Scientist: How can a nanobody grip a surface where exposed strands mix greasy side chains with lysines and bare backbone groups? The target is an ATP synthase F1 delta/epsilon subunit N-terminal domain-containing protein from the Microgenomates group.

The target sequence is MISTLHVNIKAKDRIIYEGDVTAVTSFNDIGLFDILPLHENFISIVKNKVILHKNDAQREFKIEAGVLKVRDNKVNIYIGH

The starting nanobody is QVQLQESGGGLVQAGGSLRLSCAASGTIFSLNIMGWYRQAPGKERELVASISSSGQTNYADSVKGRFTISRDNAKNTVYLQMNSLKPEDTAVYYCAVLNIDERDYSSFKWYWGQGTQVTVSS

This is the structural model for those sequences.
């Protein structure tokens, strides 16, 4: 059973974070959304923050704006301007 | 650069329907998100609906079940079918495109139309 997904957070060709997490939470213009393992293909803007969930722990990254893409159990988040 | 040409706004009675169109021209990448925002006087601009180049849609709660967003990828045109219109839907409606370069996702850029007025009378 796959219980994690791989996350990359990048800005201007810099890696801000790379690792496996149990869930990702972020925000778009509609509101809050979650990405769980084996999520369908998905693309969205992201704003405010990205929250990475590792079992019982959370790590937050404050952001202005970005693009989030989900494919093949991977979440790529590109922080841009 | 991307240019956006909106059409379809106007005056309509409550309960009526309108269909907005927005044609995008210029350099449009295969990965993009098109959508409609609206702004009523004295209020902040809010997202009404969006649709990605792959057909993924999002709707504001206030329009779910009444509005339908669609797109024609061959024409780079996005449509908003607005049914069961209410006076609260009165606003300037703006077409928007988020153009995403797959060679550098962090270089994404928003483009905006000039807006089309929708007025719903009781």
């Amino acid at each position: 059973m796959i219980s994690t997904l791989h996350v990359n957070i990048k800005a201007k060709d810099r890696i801000i974070y790379e690792g496996d997490v149990t869930a990702v939470t972020s925000f778009n213009d509609i509101g809050l959304f979650d990405i769980l393992p084996l999520h369908e293909n998905f693309i969205s803007i992201v704003k405010n923050k990205v929250i990475l969930h590792k079992n019982d722990a959370q790590r937050e990254f404050k952001i202005e704006a970005g693009v989030l893409k989900v494919r093949d159990n991977k979440v790529n988040i590109y922080i841009g301007h | 650069q991307v240019q956006l040409q909106e059409s379809g706004g106007g005056l309509v009675q409550a309960g009526g329907s309108l269909r907005l169109s927005c044609a995008a021209s210029g350099t449009i990448f295969s990965l993009n998100i098109m959508g409609w925002y609206r702004q009523a006087p004295g209020k902040e601009r809010e997202l009404v609906a969006s649709i990605s180049s792959s057909g993924q849609t999002n709707y504001a709660d206030s329009v779910k079940g009444r509005f339908t967003i669609s797109r024609d990828n061959a024409k780079n045109t996005v449509y908003l079918q607005m049914n069961s219109l209410k006076p609260e839907d009165t606003a300037v409606y703006y077409c928007a495109v988020l153009n995403i370069d797959e060679r550098d996702y962090s270089s994404f850029k928003w483009y905006w139309g000039q807006g089309t007025q929708v007025t719903v009378s009781s």

Colleague: Numbering is sequential along each chain. Structures and mutation effects are all inferred by computation, not measured. Each mutant is built on and compared with the template, the best design so far.

Scientist: Take Q to Y at position 56, in CDR2. The glutamine lies against target F42 and hydrogen-bonds to the backbone of target I43. Is it correct to say this mutant outperforms the template?

Colleague: Incorrect; it is predicted to underperform badly, with no reliable docking. Losing that backbone bond with nothing to replace it may be the cost. The template stays.

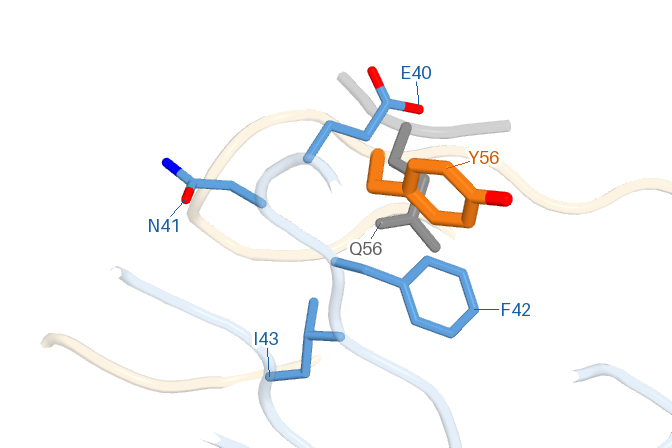
Q to Y at position 56 near target F42 and I43, with the old side chain gray, the new one orange and target residues blue. These views use one predicted model apiece and draw its polar contacts as dashes; the text goes by what most predictions agree on, which may be fewer bonds.

Scientist: Next come S to N at position 54, S to T at 106 and S to N at 107. Only S106 reaches the target, grazing K12 and the stretch from Y78 to H81. Is this likely to harm binding?

Colleague: No, it is predicted to help, and becomes the template. T106 settles against target A11, K12, Y78 and I79, while neither asparagine makes steady contact. Threonine's extra methyl may improve the fit, though it isn't tested alone.

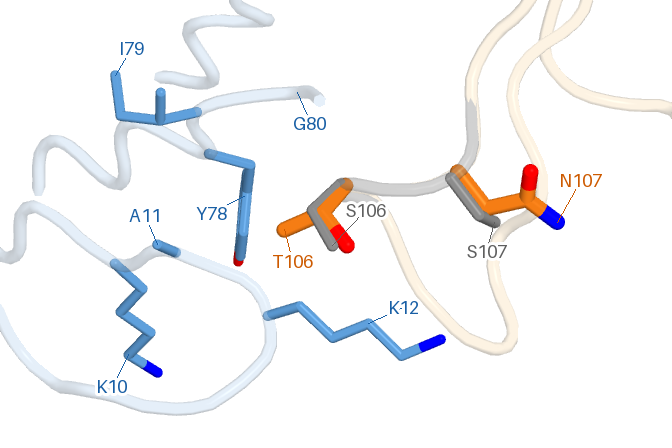
S to T at 106 and S to N at 107, with target A11, K12, Y78 and I79.

Scientist: In CDR3, I100 rests on target V67. With I to V at position 100, does the nanobody hold on as well?

Colleague: Yes, about as well in the prediction, so the template stays. The shorter valine only brushes V67. Binder I33 and N54 pick up target I43 while binder Y105 loses target K69, changes that may cancel out.

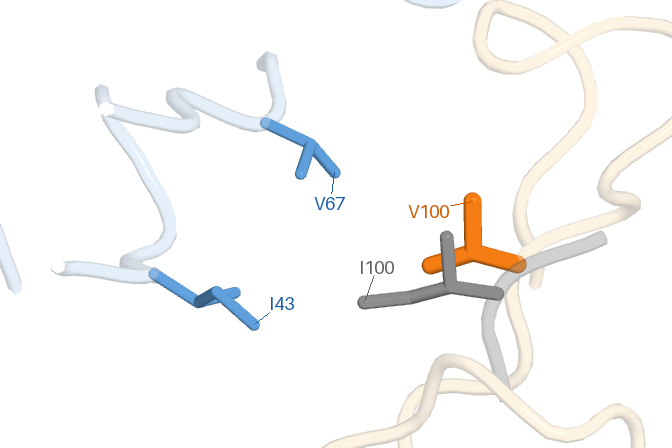
I to V at 100, with target I43 and V67.

Scientist: Consider L to W at position 31, L to E at 98 and Y to R at 105. The leucines touch target I43 and I45 respectively; the tyrosine contacts target Y78 and hydrogen-bonds to K69. Does this outperform the template?

Colleague: No, it is predicted to do far worse and is dropped. No dependable complex emerges. Glutamate beside a greasy isoleucine, arginine beside a lysine, or tryptophan's bulk could each be responsible.

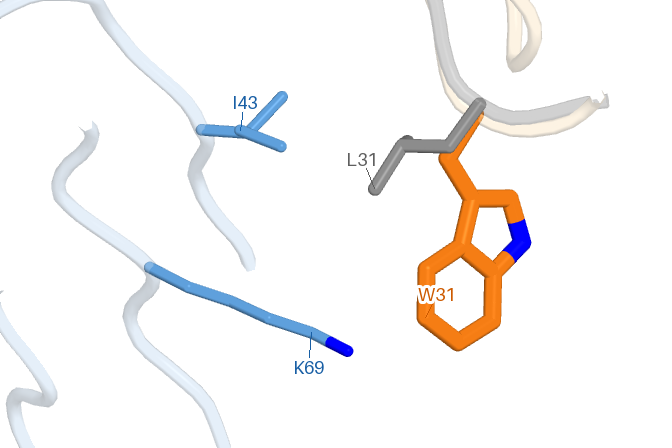
L to W at 31, laid onto the template's pose, with target I43 and K69.

Scientist: What about S to L at position 52, T to S at 106 and F to Y at 108? S52 grazes target I43, T106 sits by target K12 and Y78, and F108 covers target A65, G66, V67 and G80. Is that harmful?

Colleague: Yes, likely very harmful, so the template stays. The prediction finds no convincing placement. Glycines leave a flat surface that may have no partner for tyrosine's hydroxyl, but the other mutations could matter as much.

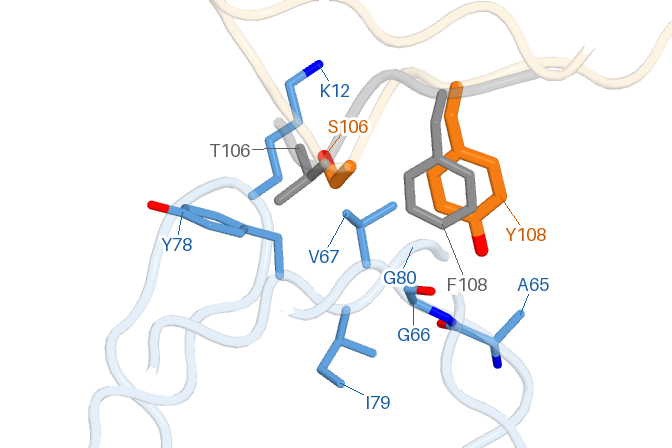
F to Y at 108 and T to S at 106, with target G66, V67, Y78 and G80.

Scientist: Now L to F at position 98, T to I at 106 and F to L at 108. These residues touch target I45, the K12 and Y78 patch, and the glycine patch respectively. Does the grip last?

Colleague: No, the modelled grip is far poorer, with no clear pose, and the mutant is dropped. All the replacements are hydrophobic, which suggests that greasiness without the matching shape is not enough.

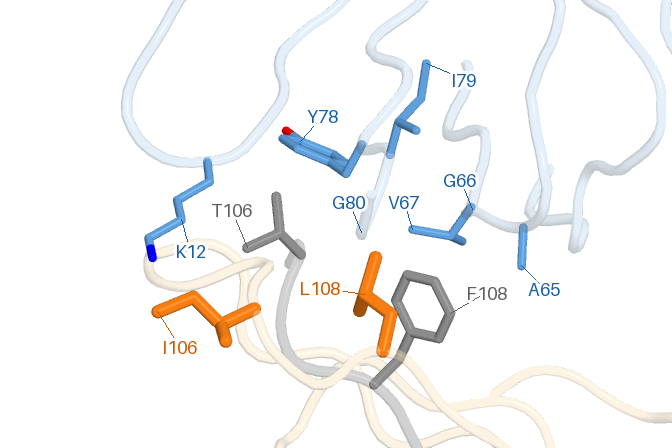
F to L at 108 and T to I at 106, with target K12, G66, V67 and Y78.

Scientist: Suppose we combine Q to Y at position 56, T to S at 106 and F to P at 108, changing the contacts with target I43's backbone, Y78 and the glycine patch. Does that beat the template?

Colleague: No, it is predicted to fall far short and isn't kept. Its docking is uncertain. Proline removes the aromatic face and constrains the loop, but the mutation at 56 already does badly alone.

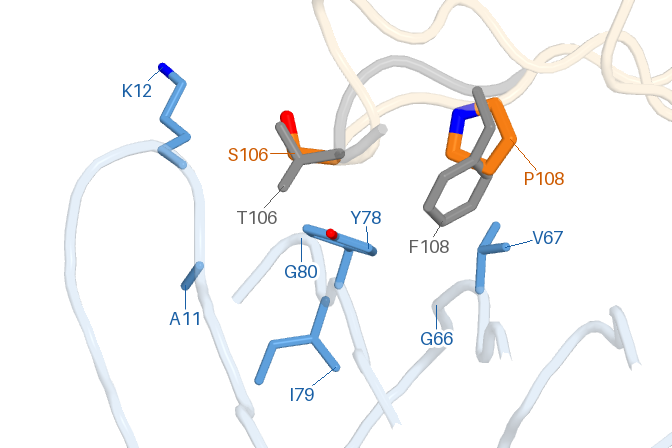
T to S at 106 and F to P at 108, with target G66, V67, Y78 and G80.

Scientist: Take Q to Y at position 56 and T to S at 106 with Y to L at 105, where the tyrosine meets target K69 and Y78. Is binding likely to suffer?

Colleague: Yes, severely in the prediction, so the template stands. Again no pose is trustworthy. Leucine cannot hydrogen-bond to K69, which may compound the loss at 56.

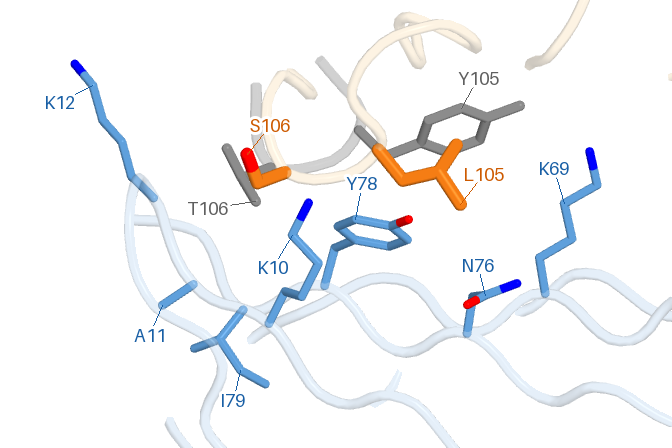
T to S at 106 and Y to L at 105, with target K12, K69 and Y78.

Scientist: In CDR2, N58 only skims target I30. With N to L at position 58, does it hold on as well?

Colleague: Yes, and even better by prediction, making this the template. Leucine nestles against I30. A nonpolar side chain of similar size probably covers that isoleucine better than an amide does.

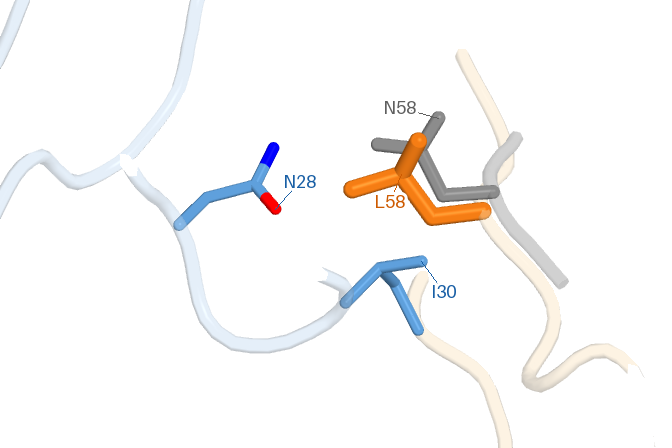
N to L at 58, with target N28 and I30.

Scientist: Next are L to F at position 31, S to H at 52 and T to N at 106. L31 and S52 border target I43, while T106 has its usual contacts plus a backbone hydrogen bond to target H81. Is this an improvement?

Colleague: No, it is predicted to be much worse, with no settled pose, and is dropped. The rings may crowd I43, or asparagine may fit poorly at 106.

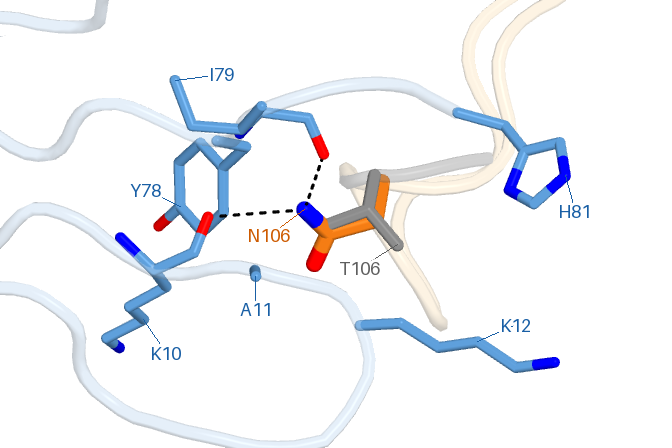
T to N at 106, with target A11, K12, Y78 and H81.

Scientist: Consider N to Y at position 32, S to D at 52 and Q to Y at 56. N32 has no steady contact, S52 grazes target I43, and Q56 bonds to I43's backbone. Is this harmful?

Colleague: No, it is predicted to be beneficial and becomes the template. D52 now hydrogen-bonds to that backbone, Y56 spreads over target H39, E40 and F42, and Y32 brushes I43. Binder I33, N54 and L58 also gain target I43, N41 and F42 respectively. Aspartate plausibly takes over glutamine's job, which would explain why tyrosine suits position 56 here but not alone.

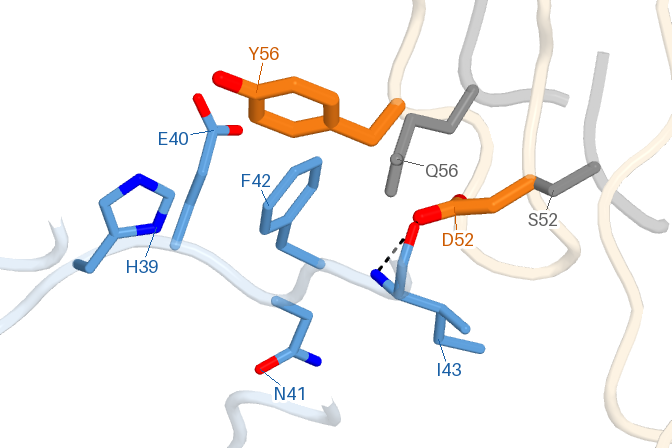
Q to Y at 56 and S to D at 52, with target H39, E40, F42 and I43.

Scientist: L58 now touches both target I30 and F42. After L to F at position 58, is the hold as good?

Colleague: No, it is predicted to hold less well, so leucine stays. Phenylalanine keeps F42 but loses I30. Its rigid ring seems less able to fit against both.

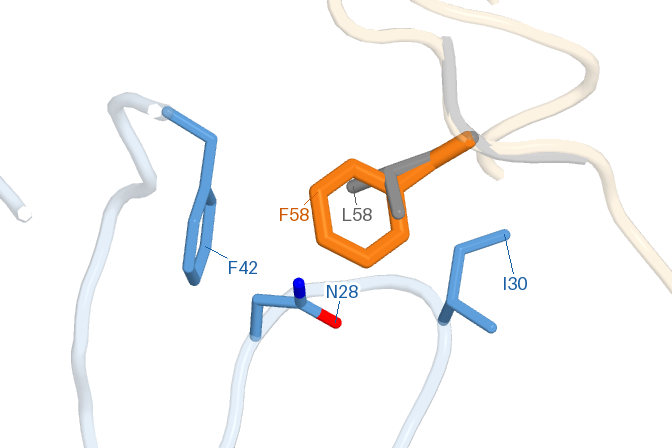
L to F at 58, with target I30 and F42.

Scientist: What about D to S at position 52, Y to L at 105 and T to S at 106? D52 bonds to target I43's backbone, Y105 bonds to target K69, and T106 lies on target Y78 and I79. Does this outperform the template?

Colleague: No, it is predicted to underperform greatly and is dropped. No credible docking remains. Giving up hydrogen bonds in both CDR2 and CDR3 is a plausible cause.

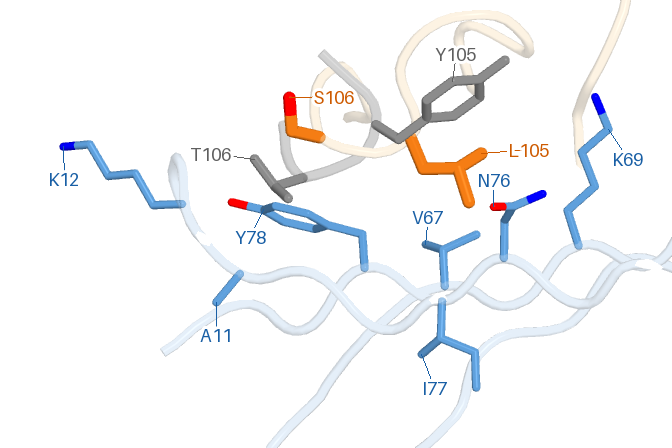
T to S at 106 and Y to L at 105, with target K12, K69 and Y78.

Scientist: Then take F to R at position 29, I to V at 100 and Y to E at 105. F29 has no steady contact, I100 skims target I43 and V67, and Y105 meets target K69 and Y78. Is harm likely?

Colleague: No, a benefit is predicted, and this becomes the template. E105 forms a salt bridge with K69 and hydrogen-bonds to Y78, while R29 and V100 make no steady contact. Binder Y32 and L98 gain target I43 and V67 respectively, though binder L31 loses I43. Charge pairing is the likeliest reason, but it isn't isolated.

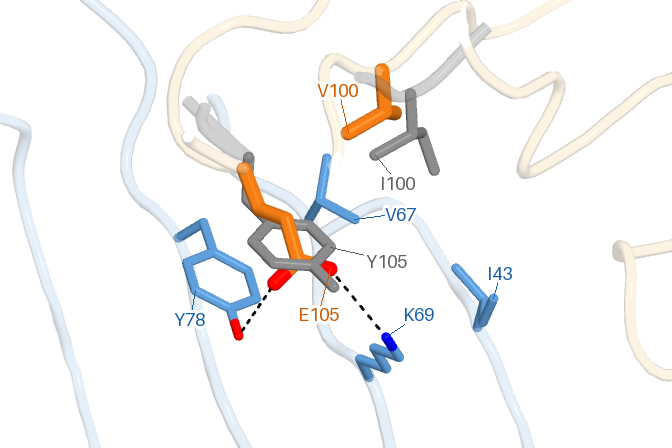
Y to E at 105 and I to V at 100, with target V67, K69 and Y78.

Scientist: F108 covers target G66, V67 and G80. With only F to L at position 108, does it hold on as well?

Colleague: No, the predicted hold is far weaker, so phenylalanine stays. Leucine keeps G66 and V67 but misses G80, and binder Y32, Y37 and L98 lose contacts too. The broad ring probably spans the glycines and steadies the whole interface.

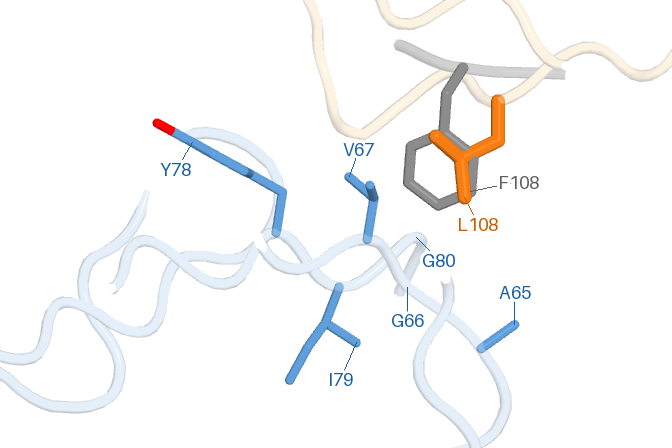
F to L at 108, with target G66, V67 and G80.

Scientist: Now Y to S at position 32, S to F at 53 and N to D at 107. Y32 lies on target I43, S53 grazes it, and N107 grazes target H81. Does this beat the template?

Colleague: No, it is predicted to do far worse and is dropped. S32 still meets I43, F53 only brushes it, and D107 loses its light contact. Such small contact changes don't explain the fall.

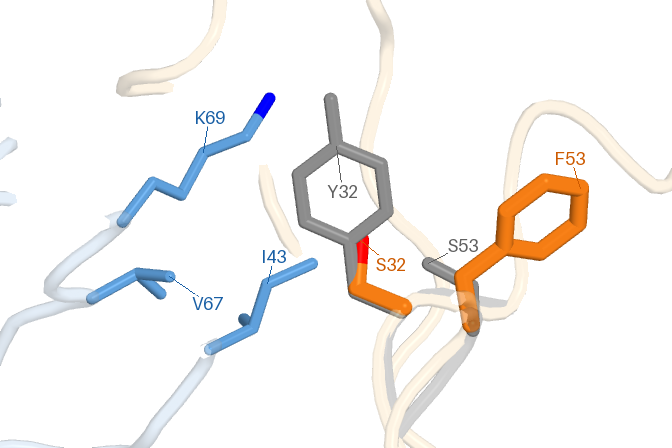
Y to S at 32 and S to F at 53, with target I43, V67 and K69.

Scientist: Which design is best overall?

Colleague: The template carrying R29, Y32, D52, N54, Y56, L58, V100, E105, T106 and N107. Its modelled interface is confident, and it is predicted to bind far better than the start.

Its sequence is QVQLQESGGGLVQAGGSLRLSCAASGTIRSLYIMGWYRQAPGKERELVASIDSNGYTLYADSVKGRFTISRDNAKNTVYLQMNSLKPEDTAVYYCAVLNVDERDETNFKWYWGQGTQVTVSS

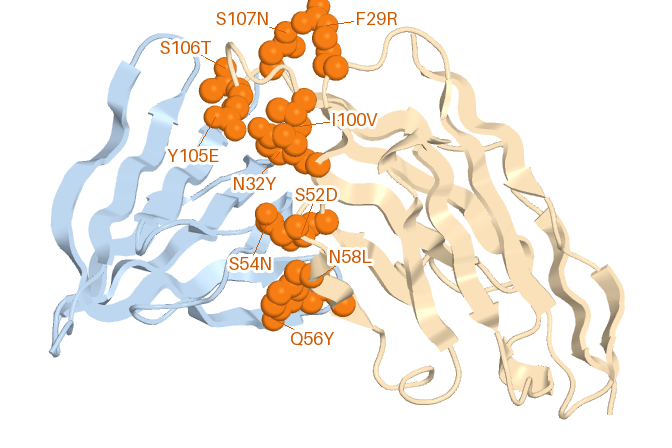
The final complex, with the target pale blue, the binder pale orange and side chains that differ from the start as orange spheres.

Scientist: So what does this target want from a binder?

Colleague: The predictions favor a phenylalanine at 108 across target G66, V67 and G80, and a leucine at 58 between target I30 and F42. They also favor, though only as parts of combinations, aspartate at 52 for target I43's backbone, tyrosines at 32 and 56 on target I43 and F42, glutamate at 105 for target K69, and threonine at 106 by target K12 and Y78. Unmutated binder Y37, L47 and W110 add contacts with target D29, I30 and I45.

They disfavor leucine at 108, phenylalanine at 58, and tyrosine at 56 without another partner for I43's backbone. Replacing T106, or putting arginine or leucine at 105, also accompanies large predicted losses, but always alongside other mutations.